Researcher: How does an antibody grip a surface where acidic and basic side chains, which are costly to take out of water, lie among exposed hydrophobic ones? That is the problem at this site on the ferrous iron transporter FeoA-like domain-containing protein from Eubacteriales.

The target is: MTHIVQLTELKRGEKAVITELISFKEMRRRLQDMGMIEGTTVECVGKSPLGDPCAFLIRGAVIALRKEDAGSVMVECSD

The starting antibody Fv is: VH: QVQLVQSGAEVKKPGSSVKVSCKASGGTFSLSTFHWVRQAPGQGLEWIGRINRLSNLINYNQKFKGRATITADKSTSTAYMELSSLRSEDTAVYYCARTRQSPVEVSEYWGQGTLVTVSS VL: QIQLTQSPSSLSASVGDRVTITCSASSSVQLMYWYQQKPGKAPKAWIYYASNLASGVPSRFSGSGSGTDYTLTISSLQPEDFATYYCQQRLSYPFTFGGGTKVEIK

This is the structural model for those sequences.
Amino acid sequence: MTHIVQLTELKRGEKAVITELISFKEMRRRLQDMGMIEGTTVECVGKSPLGDPCAFLIRGAVIALRKEDAGSVMVECSD
Amino acid sequence: QVQLVQSGAEVKKPGSSVKVSCKASGGTFSLSTFHWVRQAPGQGLEWIGRINRLSNLINYNQKFKGRATITADKSTSTAYMELSSLRSEDTAVYYCARTRQSPVEVSEYWGQGTLVTVSS
Amino acid sequence: QIQLTQSPSSLSASVGDRVTITCSASSSVQLMYWYQQKPGKAPKAWIYYASNLASGVPSRFSGSGSGTDYTLTISSLQPEDFATYYCQQRLSYPFTFGGGTKVEIK
């Protein structure tokens, strides 16, 4: 079974597939330029001690995102 | 500019199968999600499933799992939905819909619909 | 699966009236879409993510809501707004639709 969550809910080591970006305009453009495209696999590779920002592996690059940016990325992961 | 053209109407007997095609033009086929939705005469909309072309993830409405098969062919830019073991209650207009997320907007384009009539 | 209950199932209103359509989900959804469908035509995406108008949708339309309760509002009904409106949730499979609300102009 799979379910849809915000990217911010991934724990370190968890992988998911991007399903939707619910941001618009400059934020959406920036996320898509970094490879946040529907159907792309993303992995949470680390979180700061306070849980923000978080590091994600996508298309071979590690990208740090703040919660407000990552929270606009919906992902599908396994139960 | 983006167009989805579906295959023509079909009349089928109970127990047979139908395969509806949805040919896409414009935009990038491999970056699109295709949804299949049906609408029985005089009734509402029912989601059948979807395929994401980049990941090739397919999700089905459990109601149709085991009877519905969603596929796509990149070389012809065509998505397909096949429904087997047809019954009279499967009589409906079948739509494909293409969702695309660009930097500035979310776009969703619908095919013209394919009437499938299952006559007993 | 998540059930969506639209209310009313149909309504008749005059040009210029404010029209409100509701969609109630059986559990929290957060990803609510709205569609407009005219007779004999495919549905058109109308509102994304509860409140964002699709391209080309007139500003007299608005969407709101969160959790389980969502609304589509037409601030001043126009003759071209005659259609059936459907809500859809895209959080939990299957991506269910509401039963529709048919809007008729007096």
């Amino acid at each position: 079974m799979t379910h849809i969550v915000q990217l911010t809910e991934l724990k370190r080591g968890e992988k998911a597939v991007i399903t939707e970006l619910i941001s618009f305009k400059e934020m959406r453009r920036r996320l898509q330029d970094m490879g946040m495209i529907e159907g792309t696999t993303v992995e949470c590779v680390g979180k700061s001690p306070l849980g923000d920002p978080c590091a994600f592996l996508i298309r071979g690059a590690v990208i740090a995102l703040r919660k407000e940016d990552a929270g606009s990325v919906m992902v599908e992961c396994s139960d | 500019q983006v167009q989805l053209v579906q295959s023509g109407a079909e009349v089928k007997k109970p127990g047979s199968s139908v395969k509806v095609s949805c040919k896409a033009s414009g935009g990038t086929f491999s970056l699109s999600t295709f949804h299949w939705v049906r609408q029985a005469p005089g009734q509402g909309l029912e989601w059948i499933g979807r395929i994401n072309r980049l990941s090739n993830l397919i999700n089905y409405n459990q109601k149709f799992k085991g009877r519905a098969t969603i596929t796509a062919d990149k070389s012809t830019s065509t998505a397909y939905m096949e429904l087997s073991s047809l019954r009279s209650e499967d009589t409906a207009v079948y739509y494909c819909a293409r969702t695309r997320q660009s930097p500035v907007e979310v776009s969703e384009y619908w095919g013209q619909g394919t009437l499938v009539t299952v006559s007993s | 699966q998540i059930q969506l209950t639209q209310s009313p199932s149909s309504l008749s209103a005059s040009v210029g009236d404010r029209v409100t359509i509701t969609c109630s989900a059986s559990s929290s959804v957060q990803l609510m879409y709205w569609y407009q469908q005219k007779p004999g035509k495919a549905p058109k995406a109308w509102i994304y993510y509860a409140s964002n108008l699709a391209s080309g949708v007139p500003s007299r339309f608005s969407g709101s809501g969160s959790g389980t309760d969502y609304t589509l509002t037409i601030s001043s009904l126009q003759p071209e707004d005659f259609a059936t409106y459907y809500c859809q949730q895209r959080l939990s499979y299957p991506f269910t639709f509401g039963g529709g609300t048919k809007v008729e102009i007096k």

Modeller: Every structure here is a computed model, and every binding outcome is a prediction drawn from those models rather than a measurement. H: and L: mark the binder's heavy and light chains, numbered sequentially along each rather than by an antibody scheme. Target residues have no prefix, and the baseline is the best design so far.

Researcher: Would you expect H:Q101Y to help this binder engage the target?

Modeller: No, it is predicted to hinder engagement, so the start remains the baseline. H:Gln101 in CDR-H3 rests against Glu20 and hydrogen-bonds to the Leu21 backbone, while its own backbone bonds to Gln32. The mutant has no reliable pose, but I infer that a bulky ring fits poorly where the slender amide reaches in.

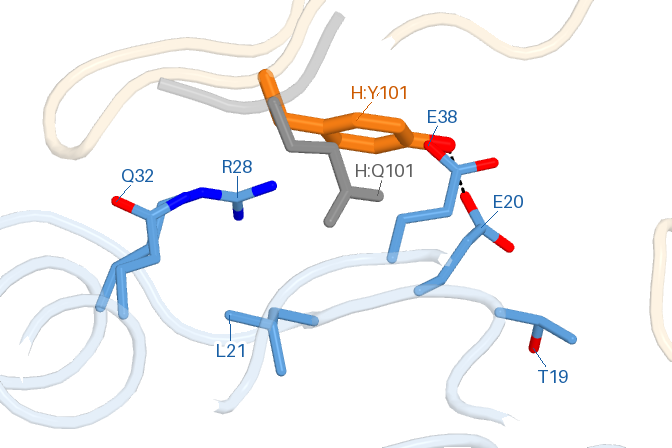
H:Q101Y is shown with the old side chain gray, the new one orange and target residues blue, including Glu20, Leu21 and Gln32. In every panel, a dashed line is a polar contact in that particular model; the description keeps to bonds found in a majority of the models.

Researcher: Would L:Y49W likely compromise the binder's hold?

Modeller: Unlikely; the predicted hold stays about the same. L:Tyr49 in CDR-L2 lies against Glu20, Ile22 and Phe24 and hydrogen-bonds to the Leu21 backbone. Tryptophan keeps that packing, extends it to Leu21 and bonds to Glu20 instead, while L:Tyr48 gains contact with Phe24. Either aromatic seems to serve, and tyrosine stays.

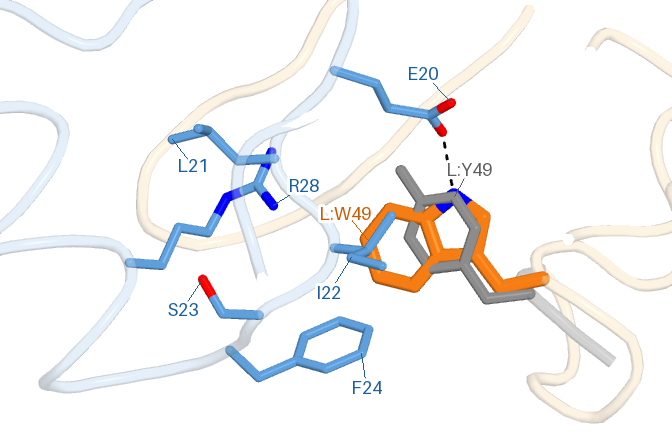
L:Y49W is shown beside target Glu20, Leu21, Ile22 and Phe24.

Researcher: Is it true that H:P103L with L:Y33N would leave binding unaffected?

Modeller: No, predicted binding drops, and neither is kept. In the baseline, H:Pro103 in CDR-H3 leans on Arg29 in the target's helix, and L:Tyr33 in CDR-L1 hydrogen-bonds to Glu20. Leucine may loosen the loop, and asparagine may fall short of the carboxylate. The mutant cannot be placed with confidence, and either change could be responsible.

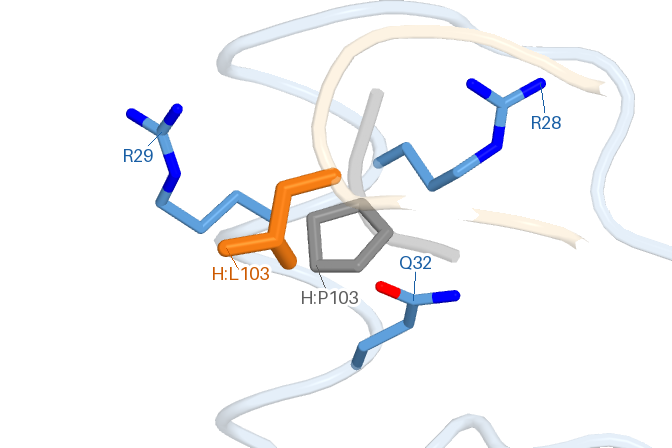
H:P103L is shown with target Arg28, Arg29 and Gln32.

Researcher: Following H:N52I, how does the binder compare with the baseline?

Modeller: It is predicted to bind far better and becomes the baseline. H:Asn52 in CDR-H2 hydrogen-bonds to Glu38, whereas isoleucine nestles against both Thr19 and Glu38. Elsewhere, L:Tyr48 gains contact with Phe24 and H:Pro103 loses its packing against Arg29. Threonine and glutamate both have nonpolar carbons, and covering them is plausibly worth more than a hydrogen bond that water can also supply.

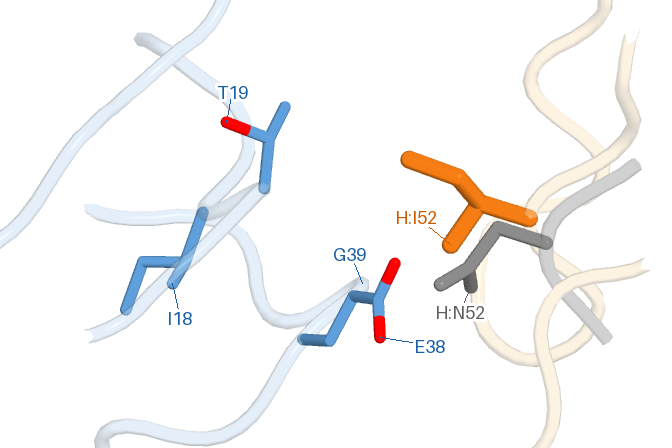
H:N52I is shown with target Thr19, Glu38 and Gly39.

Researcher: Is H:R50A with L:Y49T something I'd regret ordering, binding-wise?

Modeller: Probably; predicted binding gets far worse, so the baseline stands. Alanine cannot make the salt bridge from H:Arg50 in CDR-H2 to Glu76, and threonine lacks the ring that L:Tyr49 spreads over Glu20, Leu21, Ile22 and Phe24. No dependable pose emerges, and this pair alone cannot tell us which loss matters more.

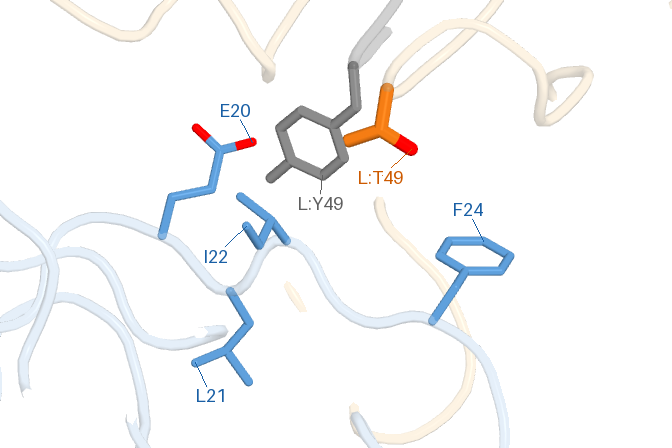
L:Y49T is shown with target Glu20, Leu21, Ile22 and Phe24.

Researcher: What's the binding outcome of H:E105L?

Modeller: No meaningful shift is predicted, and glutamate stays. H:Glu105 in CDR-H3 only grazes Arg28, and leucine only brushes Phe24 and Arg28. H:Gln101 picks up contact with Glu38 as L:Tyr48 loses Phe24. The side chain seems too peripheral for this swap to matter.

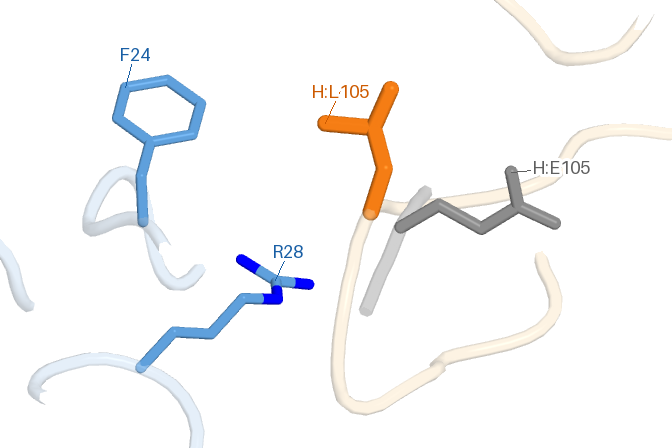
H:E105L is shown with target Phe24 and Arg28.

Researcher: Would you expect H:I52R with H:S102T to help engagement?

Modeller: No, modelled engagement seems unaffected, so neither carries forward. H:Arg52 still lies against Thr19 and forms salt bridges with Glu38 and Glu76. However, H:Thr102 in CDR-H3 lacks the backbone hydrogen bonds that H:Ser102 makes to Arg28 and Gln32, H:Leu54 trades Ile37 for Glu38, and H:Ser55 leaves Gly39. Gains and losses may cancel. Contact with Thr19, which arginine and isoleucine share, may be what asparagine lacks here.

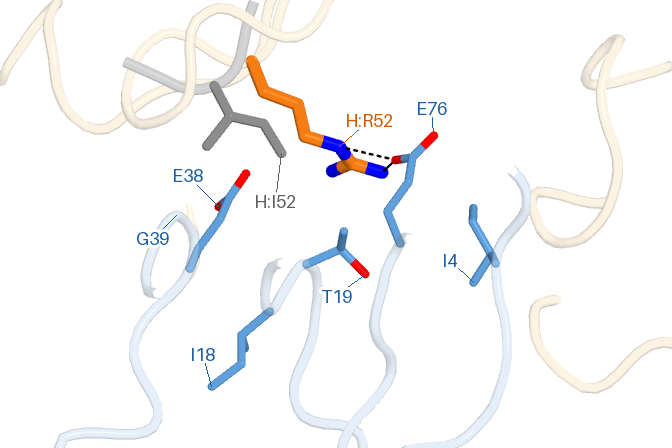
H:I52R is shown with target Thr19, Glu38 and Glu76.

Researcher: Would H:P103L with L:Y93A likely compromise the hold?

Modeller: Yes, the predicted hold is far weaker, and both are set aside. L:Tyr93 in CDR-L3 sits against Ile4 and Glu76 and hydrogen-bonds to the latter, a role alanine is too small to fill. H:Pro103 only skims the helix in this baseline. That makes the tyrosine a suspect, but there is no trustworthy mutant pose, and H:P103L also appears in the earlier weaker pair.

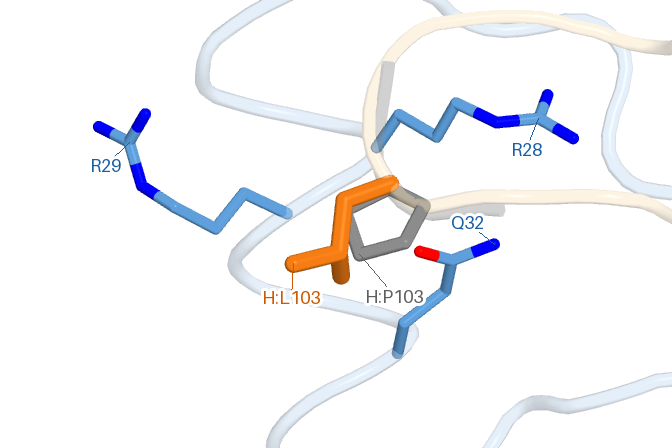
H:P103L is shown near target Arg28, Arg29 and Gln32.

Researcher: Is it true that H:V104E would leave binding unaffected?

Modeller: No, predicted binding rises, making this the baseline. H:Val104 in CDR-H3 hardly meets Arg28, and glutamate hardly meets Phe24 and Lys25, so direct contacts explain little. Next door, H:Pro103 gains a backbone-to-backbone hydrogen bond with Lys25 and packing against Arg29, while H:Ser102 loses its bond to Gln32. The loop may settle differently, and a negative charge may suit this basic stretch.

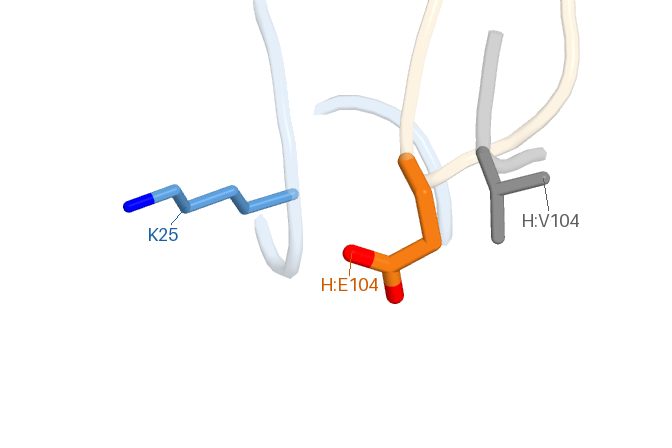
H:V104E is shown with target Lys25.

Researcher: Following L:N52L, how does binding compare with the baseline?

Modeller: It is predicted to be comparable, so asparagine stays. L:Asn52 in CDR-L2 touches Phe24, while leucine finds no lasting contact. L:Tyr49 also loses Phe24, and H:Pro103 loses its bond to Lys25. Possibly in compensation, H:Glu104 forms a salt bridge with Arg29 and H:Val106 meets Arg28.

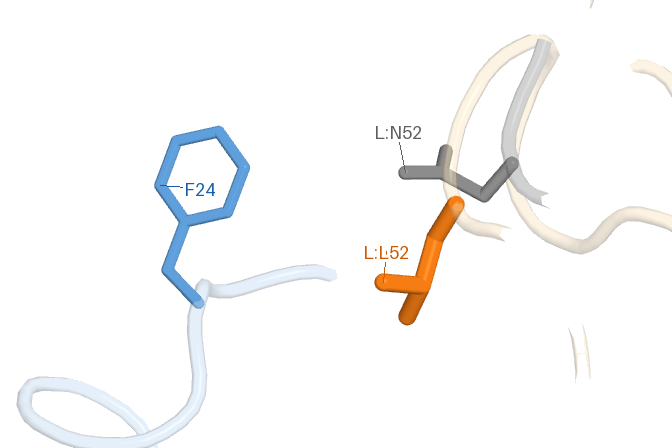
L:N52L is shown with target Phe24.

Researcher: Would I regret ordering H:R50Y with H:S102I?

Modeller: No, the pair improves predicted binding, and both join the baseline. H:Tyr50 gives up the Glu76 salt bridge and only brushes Ile4 and Thr19, while H:Ile102 keeps serine's backbone bond to Arg28. Around them, H:Asn59 gains a hydrogen bond to Thr2, H:Gln101 gains packing against Arg28 and a backbone bond to Glu38, and H:Thr33 loses its bond to Glu38. The benefit may be indirect, and neither mutation can take sole credit. The salt bridge does appear dispensable in this setting.

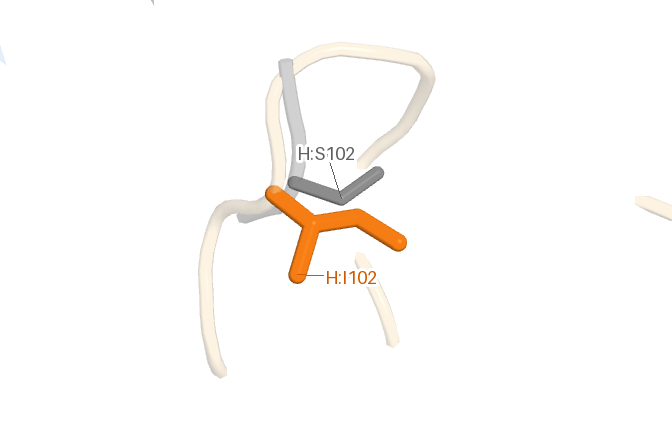
H:S102I is shown with no target residue near enough to draw.

Researcher: What does L:L31F do to binding?

Modeller: The prediction shows no real shift, and leucine stays. L:Leu31 in CDR-L1 rests on Ile22, and phenylalanine reaches Glu20 as well, but the extra contact brings no evident benefit.

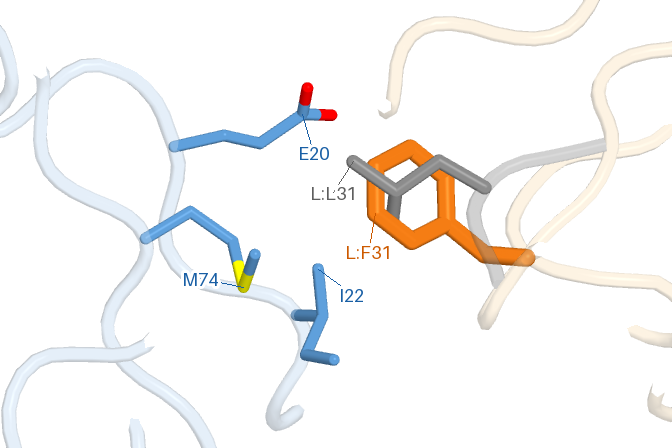
L:L31F is shown with target Glu20, Ile22 and Met74.

Researcher: Would you expect H:S55V to help the binder engage?

Modeller: No, it is expected to hinder engagement severely, so serine stays. H:Ser55 in CDR-H2 sits against Gly39, where the lack of a side chain lets the binder approach the target's backbone. Branched valine may crowd that spot or distort its own loop, though without a reliable pose this remains an inference.

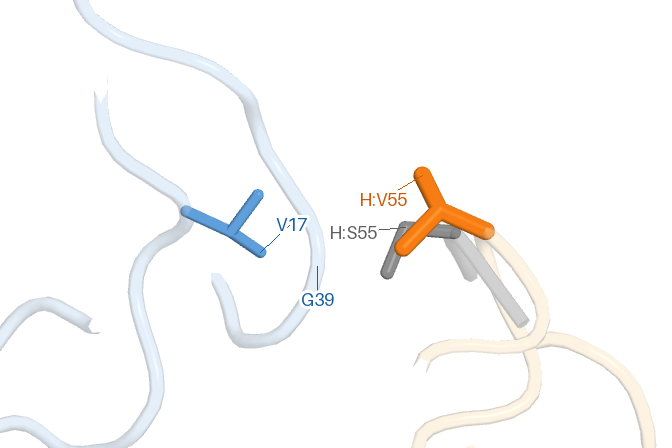
H:S55V is shown with target Val17 and Gly39.

Researcher: Is L:Q30R likely to compromise the hold?

Modeller: Unlikely; the computed hold is about the same, and glutamine stays. L:Gln30 in CDR-L1 grazes Gln6 and Met74, whereas arginine hydrogen-bonds to the Gly71 backbone. A bond at the rim may only just repay the cost of pinning down a flexible side chain.

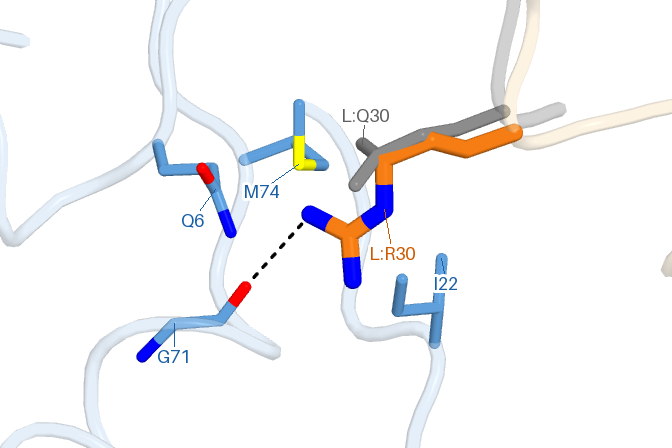
L:Q30R is shown with target Gln6, Gly71 and Met74.

Researcher: Is it true that L:Y49V would leave binding unaffected?

Modeller: No, predicted binding drops, so tyrosine stays. In this baseline, L:Tyr49 hydrogen-bonds to Glu20, Arg28 and the Leu21 backbone, and lies against Glu20, Ile22 and Phe24. Valine keeps only the packing against Ile22 and Phe24. H:Gln101 also lets go of Glu20 and Leu21. New bonds from it and H:Thr33 to Glu38, and contact between H:Val106 and Phe24, apparently fail to compensate. Since tryptophan is tolerated, I infer that this position favors a large aromatic that can also hydrogen-bond.

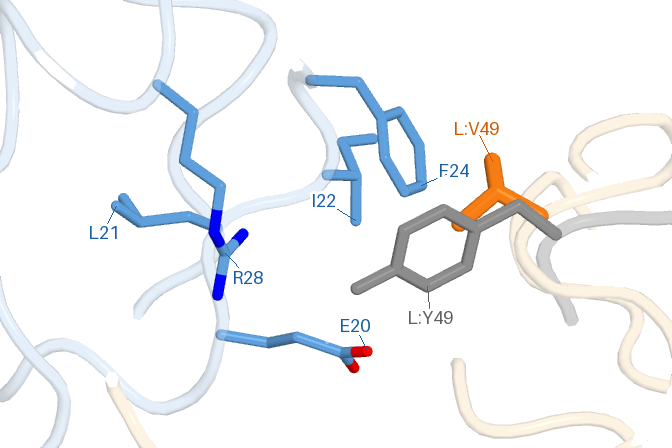
L:Y49V is shown with target Glu20, Leu21, Ile22, Phe24 and Arg28.

Researcher: Which design ranks best overall?

Modeller: The one carrying H:R50Y, H:N52I, H:S102I and H:V104E, which is predicted to bind far better than the start and has a confidently modelled interface.

Its sequence is: VH: QVQLVQSGAEVKKPGSSVKVSCKASGGTFSLSTFHWVRQAPGQGLEWIGYIIRLSNLINYNQKFKGRATITADKSTSTAYMELSSLRSEDTAVYYCARTRQIPEEVSEYWGQGTLVTVSS VL: QIQLTQSPSSLSASVGDRVTITCSASSSVQLMYWYQQKPGKAPKAWIYYASNLASGVPSRFSGSGSGTDYTLTISSLQPEDFATYYCQQRLSYPFTFGGGTKVEIK

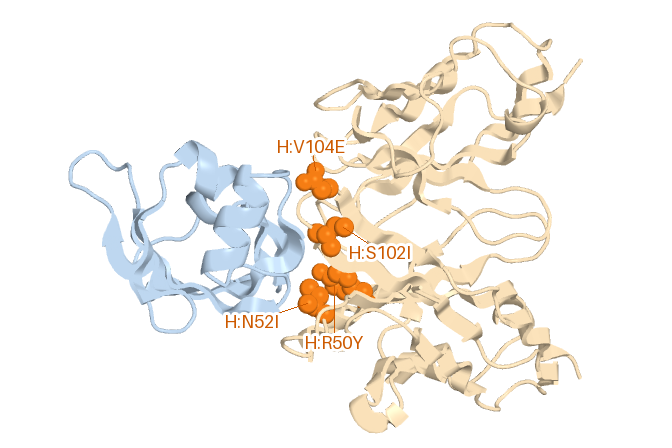
The whole final complex is shown with the target pale blue, the binder pale orange and the side chains that differ from the start as orange spheres.

Researcher: What does this target want from a binder?

Modeller: Along Glu20 to Phe24, the predictions favor a hydrogen-bonding aromatic such as L:Tyr49 and the slender H:Gln101 reaching the Leu21 backbone. Around Thr19, Glu38 and Gly39, they favor a side chain that covers nonpolar carbon, as H:Ile52 does, near the small H:Ser55. They also favor acidic H:Glu104 near the basic stretch, and H:Tyr50 with H:Ile102 as a pair. L:Tyr93 against Ile4 and Glu76, L:Tyr33 at Glu20 and H:Pro103 by the helix look worth keeping, though that evidence comes only from paired mutations.

They argue against shrinking L:Tyr49, putting a bulky ring in place of H:Gln101 or putting a branched side chain against Gly39. Extra hydrophobic bulk or another hydrogen bond at the rim is predicted to add little.